How does a small protein hold a surface that is partly oily and partly charged? The site considered here, on the response regulator YehT of Enterobacteriaceae, mixes nonpolar and aromatic side chains on its strands with lysine, arginine and glutamate in nearby loops. A partner has to cover the nonpolar groups without stranding the polar ones. None of these binders has been made or assayed, and every structure and outcome is computed.

Target sequence: MRQERSKQDVSLLPENQQALKFIPCTGHSRIYLLQMKDVAFVSSRMSGVYVTSHEGKEGFTELTLRTLESRTPLLRCHRQYLVNLAHLQEIRLEDNGQAELILRNGLTVPVSRRYLKSLKEAIGL

Starting minibinder, 67 residues: EEEELEELEPLEFDLNDEASIRRFLNNPVVQRTLRRYGGQFDEERMGLRGFARRLFYFIAMRLQDQQ

Co-folded model of the target and the binder:
């Protein structure tokens, strides 16, 4: 029986800080790199992970939601969504403790109750 | 390595257009990658579109890794 780890000493430093600058995407027929500044949100569906640009263009990516969350500045706001706060225009609070994010391109992204507190902290509310 | 990734930015191509795919494959960055790592990719087994798509993802992710 052993589970002796230096993490009990809490000195953890990631050796690789690999922030993605681009997300590889497939649209209708085109395959392209989407710059991080142009990403509005990411959504996970049964059919896969989709990246929506601030211009509204949607593309499929072979990257996972988990990979994108760990390697980008995108913020988890729902079990199935990551959002780019740089494109946030408005937060619409709901009675049940959930919220909707209104992006500058008019699209909406849900915020589940679990993530609302951390979202408010990220934007200074 | 960041310079090579930025050189990939204009390499968007059309998976339904063989000429477009061939232009992507002829890019010097792509050709250098194939010379270095080509054993992992086989156009005959994957087909042209699958080969190009997998190569694109490989290059995009490898160039962004800080190895």
């Amino acid at each position: 029986m052993r589970q002796e780890r230096s993490k009990q000493d809490v000195s953890l430093l990631p050796e690789n800080q690999q922030a993605l600058k681009f997300i590889p995407c497939t649209g209708h027929s085109r395959i392209y790199l989407l710059q991080m500044k142009d990403v509005a949100f990411v959504s996970s569906r049964m059919s896969g992970v989709y990246v929506t640009s601030h211009e509204g263009k949607e593309g499929f990516t072979e990257l996972t939601l988990r990979t994108l969350e760990s390697r980008t500045p995108l913020l988890r706001c729902h079990r199935q969504y990551l959002v780019n706060l740089a494109h946030l225009q408005e937060i619409r609070l709901e009675d049940n403790g959930q919220a909707e994010l209104i992006l500058r391109n008019g699209l909406t992204v849900p915020v589940s109750r679990r993530y609302l507190k951390s979202l408010k902290e990220a934007i200074g509310l | 390595e960041e310079e090579e990734l930025e050189e990939l930015e204009p390499l968007e191509f059309d998976l339904n257009d063989e000429a477009s795919i061939r232009r992507f494959l002829n890019n010097p960055v792509v050709q250098r990658t194939l010379r270095r790592y080509g054993g992992q990719f086989d156009e005959e087994r994957m087909g042209l579109r699958g080969f190009a798509r997998r190569l694109f993802y490989f290059i995009a992710m490898r160039l962004q890794d800080q190895q």

The starting design meets the target with helix 1, the loop after it, and helix 4. A script chooses the substitutions, and each step is compared with the current lead, the best design so far. Residues belong to the binder unless marked as the target's.

Step 1. E9, in helix 1, rests against target F22 and hydrogen-bonds to target Q35. Does E9K strengthen the binder's hold?

Prediction: No, modelled binding stays roughly where it was. K9 has no lasting contact with the target. Nearby, E12 gains a hydrogen bond to the backbone of target L33, while D14 loses its bond to target S29. The glutamate's contacts seem dispensable, and the starting design remains the lead.

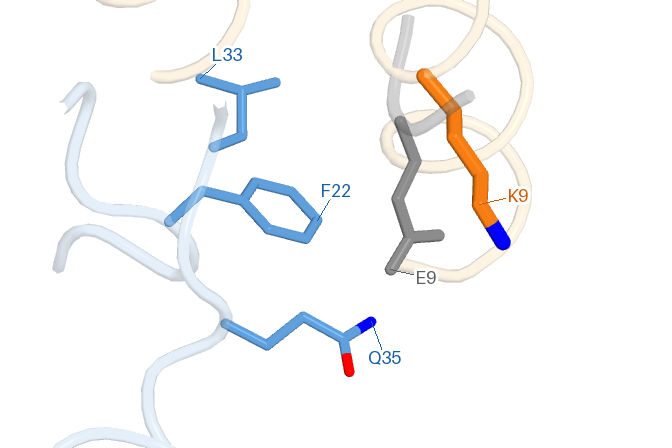
E9K beside target F22, L33 and Q35, with the old side chain gray, the new one orange and target residues blue. Only one of the repeated predictions is pictured each time, with dashes for its possible hydrogen bonds; some don't hold up in repeat predictions, and the text doesn't count them.

Step 2. F13, in the loop, lies against target I31, and their backbones hydrogen-bond. Does F13K improve binding?

Prediction: No, it makes predicted binding worse. K13 keeps both interactions, but E12 loses its salt bridge to target R30 and E9 its bond to target Q35. New contacts elsewhere, including a salt bridge from R54 to target E62, do not compensate. A flexible, charged lysine probably covers isoleucine less well than an aromatic ring does.

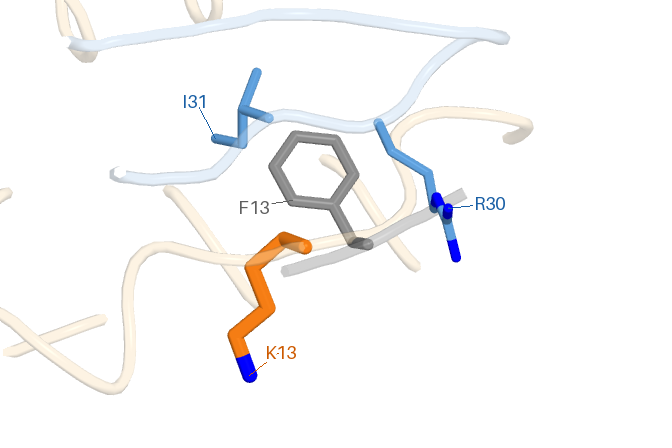
F13K with target R30 and I31.

Step 3. D14, also in the loop, hydrogen-bonds to target S29. After D14N, does binding go down?

Prediction: No, it is expected to stay level. N14 only grazes target S29 and R30, which suggests that neither the hydrogen bond nor the negative charge contributes much. The lead is unchanged.

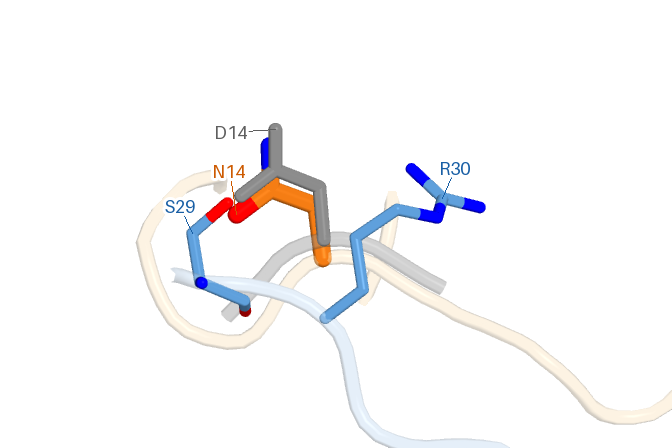
D14N with target S29 and R30.

Step 4. Q64, in helix 4, sits against target L20 and F22 and hydrogen-bonds to the backbone of target K21 and F22. Is the Q64F variant the better binder?

Prediction: No, it is predicted to be far worse. F64 touches target A19, L20, K21 and F22, but the hydrogen bonds vanish, as does the salt bridge from D65 to target R71. A glutamine amide can both donate and accept hydrogen bonds, whereas a phenyl ring likely covers those backbone groups without satisfying them.

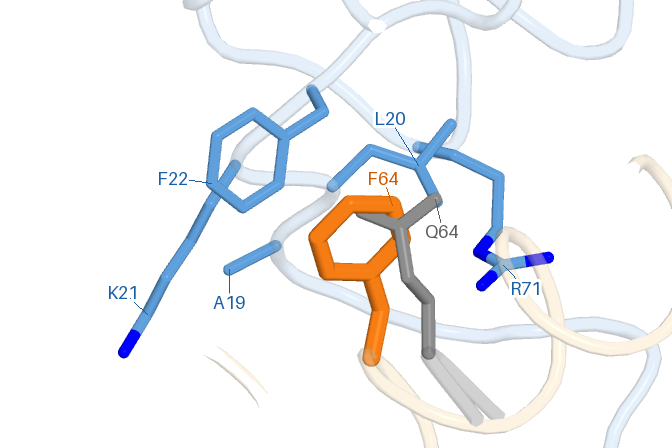
Q64F with target A19, L20, K21, F22 and R71.

Step 5. Y57, in helix 4, contacts target P24, I31 and E62 and hydrogen-bonds to the backbone of target P24 and E62. Would Y57W be a gain or a loss?

Prediction: A loss in computed binding. W57 lies against target P24, E62 and L63 without either hydrogen bond, and M61 loses touch with target L20. Tryptophan is still aromatic, but apparently cannot put a polar group where tyrosine puts its hydroxyl.

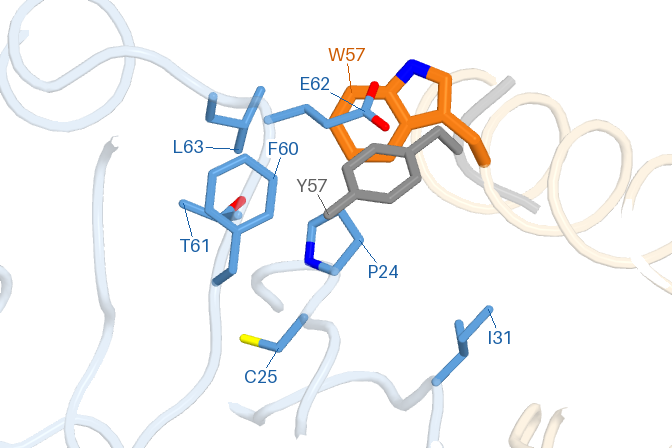
Y57W with target P24, C25, I31 and F60 through L63.

Step 6. E2 forms a salt bridge with target K21, and L5, also in helix 1, touches target F22. F13 contacts target I31, and A60, in helix 4, meets target P24. Would one expect E2S+L5Y+F13K+A60S to bind less well than the current lead?

Prediction: Yes, far weaker binding is expected. S2 gives up the salt bridge, though E4 forms one in its place. Y5 reaches target F22 and L33, while K13 and S60 keep their partners. As in step 2, E12 loses target R30. F13K probably explains part of the drop, and a polar serine against proline may add to it, but the shares cannot be separated.

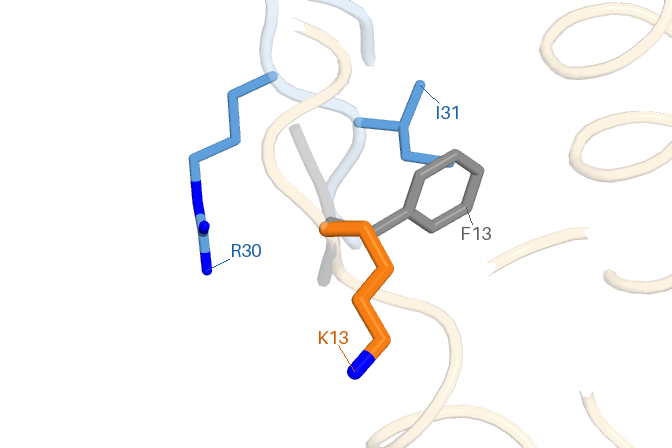
F13K, one of this step's substitutions, with target R30 and I31.

Step 7. L5 touches target F22. In the loop, E12 lies against target Y32 and forms a salt bridge with target R30, F13 and L15 both contact target I31, and L15 pairs its backbone with that of target S29. Does L5I+E12Y+F13Y+L15R strengthen the hold?

Prediction: No, modelled binding changes little, and the set is not kept. I5 falls out of contact, and Y12 keeps its neighbors without the salt bridge. Y13 behaves like phenylalanine, while R15 adds hydrogen bonds to the backbone of target G27 and H28. Gains and losses may cancel. Both backbone pairings survive, as they can with many different side chains.

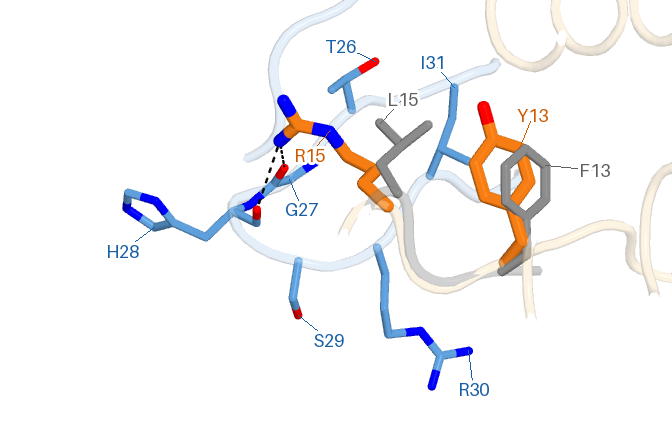
L15R and F13Y with target T26 through I31, the old binder overlaid on the new pose.

Step 8. E2, near the start of helix 1, has its salt bridge to target K21. Does E2P improve binding?

Prediction: No, it is computed to be roughly neutral. P2 makes no persistent contact. Exposed salt bridges are often worth little, and proline is usually tolerated in a helix's first turn, which may explain the indifference. E2 stays.

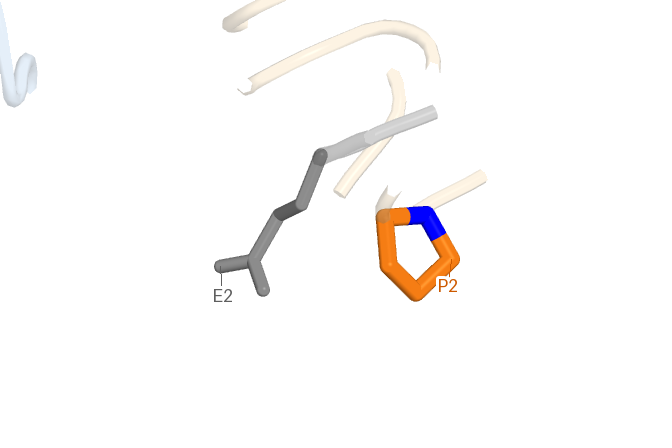
E2P, with the old binder overlaid on the new pose and no target residue near enough to draw.

Step 9. E1, at the chain's tip, has no regular partner. E9 contacts target F22 and Q35, E12 target R30 and Y32, and L15 target S29 and I31. After E1S+E9K+E12S+L15I, does binding go down?

Prediction: No, predicted binding goes up instead, and this variant becomes the current lead. S1 stays free, and K9 leans on target F22. S12 hydrogen-bonds to target R30 and still touches target Y32. I15 keeps the backbone bond and fits against target S29 and I31, while D14 and N16 loosen from target S29. The smaller serine and the beta-branched isoleucine may seat the loop better. No single substitution can take the credit, and E9K alone was neutral.

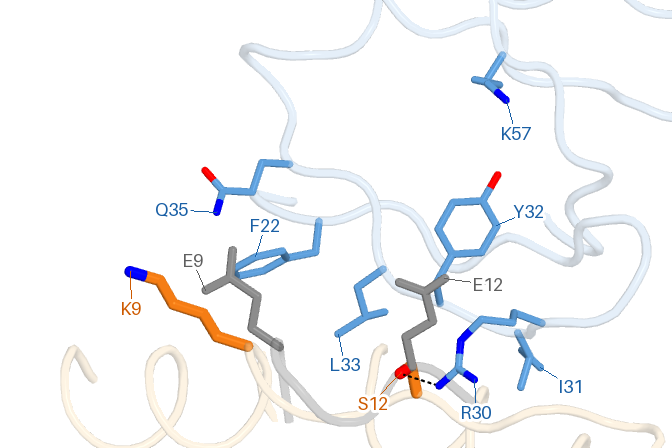
E12S and E9K with target F22, R30 through L33, Q35 and K57.

Step 10. P10, early in the loop, has no sustained contact with the target. Is the P10G variant the better binder?

Prediction: No, it is predicted to be comparable. G10 is no more engaged, and proline's rigidity does not appear essential here. The lead keeps P10.

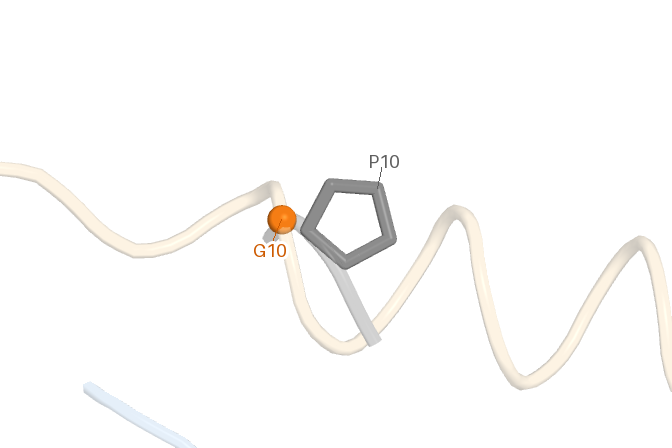
P10G, with no target residue close enough to show.

Step 11. S12 hydrogen-bonds to target R30 and touches target Y32. Would S12R be a gain or a loss?

Prediction: Neither one, as modelled, so S12 stays. R12 keeps the contact with target Y32 but not the hydrogen bond, and Q67 loses a backbone hydrogen bond to target Q18. The serine's bond is therefore unlikely to be the whole explanation for step 9.

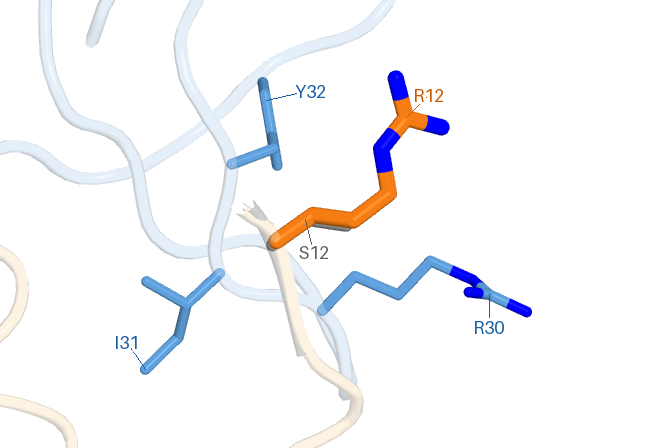
S12R with target R30, I31 and Y32.

Step 12. Q64 still contacts target L20 and F22 and bonds to the backbone of target K21 and F22. Would one expect Q64Y to bind less well than the current lead?

Prediction: Yes, much weaker binding is expected. Y64 touches target K21 and F22 without hydrogen-bonding to either, and K9 loses target F22. Adding a hydroxyl does not rescue the ring, presumably because it cannot reproduce the amide's geometry.

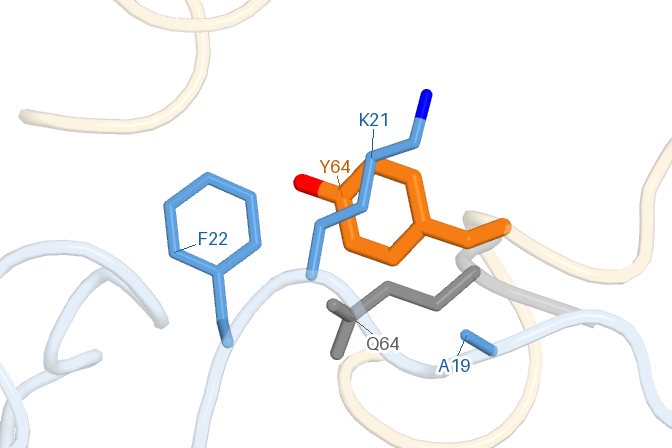
Q64Y with target A19, K21 and F22, the old binder overlaid on the new pose.

Step 13. I15 nestles against target S29 and I31 and shares a backbone hydrogen bond with the former. Does I15V strengthen the hold?

Prediction: No, computed binding stays about the same. V15 preserves all these interactions, so isoleucine's extra carbon seems to matter little. I15 is retained.

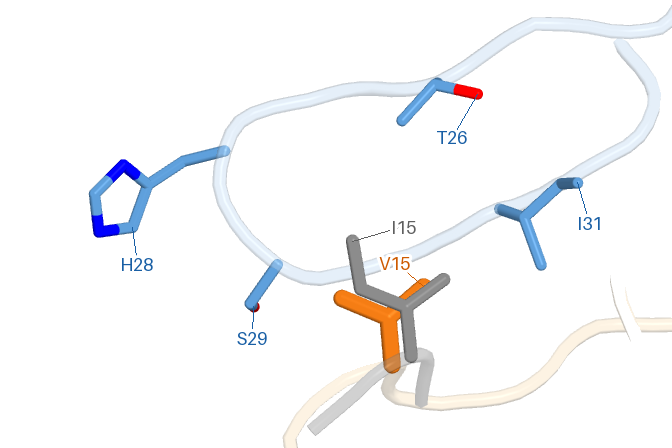
I15V with target T26, H28, S29 and I31.

Step 14. I59 lies in helix 4 and makes no lasting contact with the target. Does I59V improve binding?

Prediction: Yes, predicted binding improves, and this variant becomes the current lead. V59 does not engage the target either, though I15 now also touches target R30. The contacts do not really explain the gain. A small adjustment in the binder's own packing is one possibility.

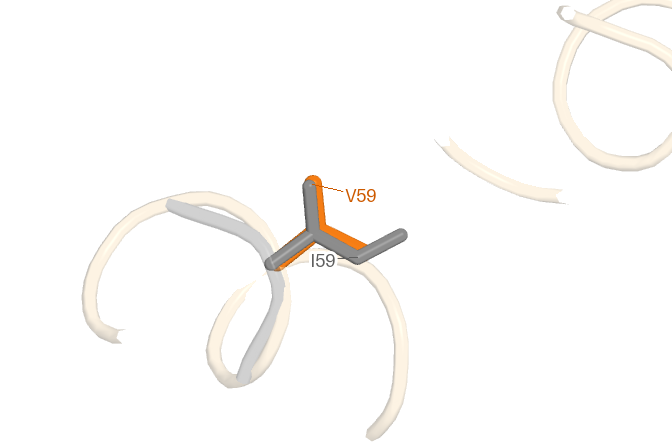
I59V, with no target residue within drawing range.

Step 15. R36, in helix 3, has no regular partner on the target. After R36K, does binding go down?

Prediction: No, it is expected to stay level. K36 keeps the charge and likewise forms no stable contact, so little change is unsurprising. The lead keeps R36.

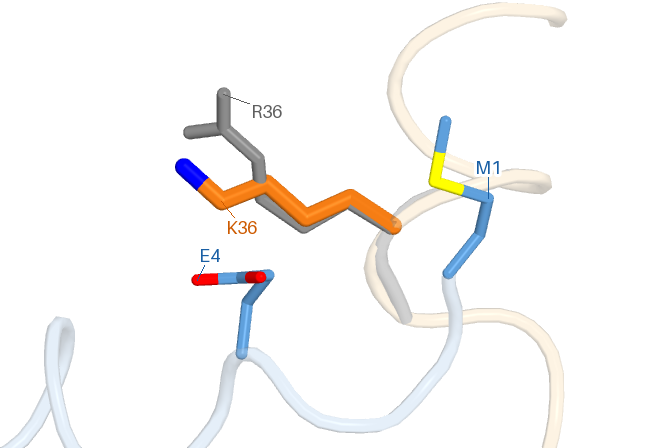
R36K with target M1 and E4, the old binder overlaid on the new pose.

Step 16. Along helix 4, F56 covers target P24, I31, Y32 and L33, and A60 meets target P24. M61 contacts target L20, P24 and L63, and Q64 bonds to the backbone of target K21 and F22. Is F56Y+A60Q+M61P+Q64E the better binder?

Prediction: No, it is predicted to be far worse. The variant finds no reliable placement on the target, so new contacts cannot be described. Proline may disrupt the helix, glutamine may crowd the space alanine filled, and glutamate lacks the amide's hydrogen-bond donor. Which substitution matters most is unknown.

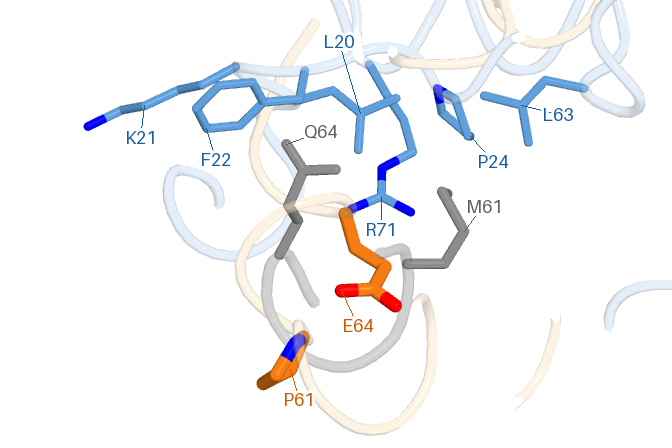
Q64E and M61P with target L20, K21, F22, P24, L63 and R71, the variant overlaid on the earlier design's pose.

Step 17. K9 touches target F22, D14 brushes target S29 and R30, and I15 contacts target S29, R30 and I31. Y57 hydrogen-bonds to target T26 and to the backbone of target P24 and E62. Would K9L+D14Q+I15L+Y57H be a gain or a loss?

Prediction: A large loss in modelled binding. L9 reaches target F22 and Q35, Q14 remains marginal, and L15 keeps only target S29. H57 still touches target P24 and E62 but makes none of tyrosine's hydrogen bonds, and L8 loses target L33. Given step 5, Y57H is a plausible main cause, though it is not isolated here.

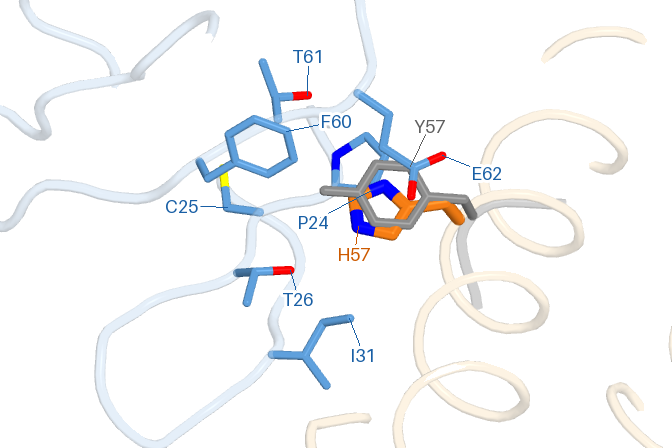
Y57H with target P24, C25, T26, I31, F60, T61 and E62.

The best design overall is the lead from step 14, which carries E1S+E9K+E12S+L15I+I59V. It is predicted to bind far better than the start, with a confidently modelled interface.

Final sequence: SEEELEELKPLSFDINDEASIRRFLNNPVVQRTLRRYGGQFDEERMGLRGFARRLFYFVAMRLQDQQ

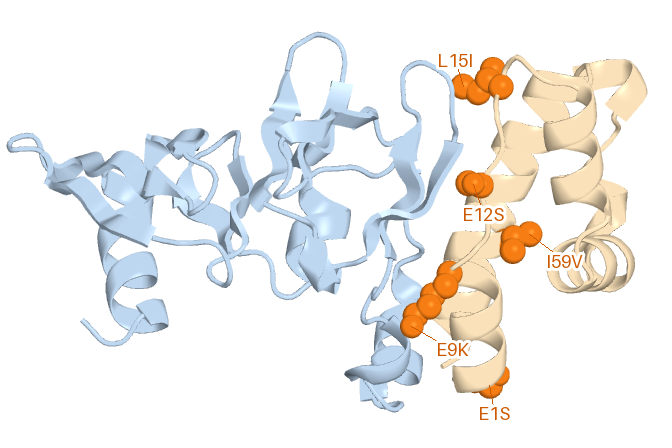
The whole final complex, with the target pale blue, the binder pale orange and side chains that differ from the start as orange spheres.

What does this target want from a binder? The predictions favor a helix 4 that hydrogen-bonds to the target's backbone, with glutamine at 64 for target K21 and F22, and tyrosine at 57 for target P24 and E62. Between and beside them, nonpolar F56, A60 and M61 cover the patch around target P24, flanked by salt bridges from R53 to target E62 and from D65 to target R71. None of those five was varied alone.

In the loop, the predictions favor an aromatic side chain at 13 against target I31, with backbone pairing from positions 13 and 15. Isoleucine or valine serves at 15, and serine or arginine at 12. L5 and L8 add nonpolar contact from helix 1, positions 2, 9, 10, 14 and 36 tolerate the single changes tried, and valine is preferred at 59, away from the interface. The choices to avoid are aromatic rings at 64, tryptophan and probably histidine at 57, lysine at 13, and wholesale changes to the binding face of helix 4.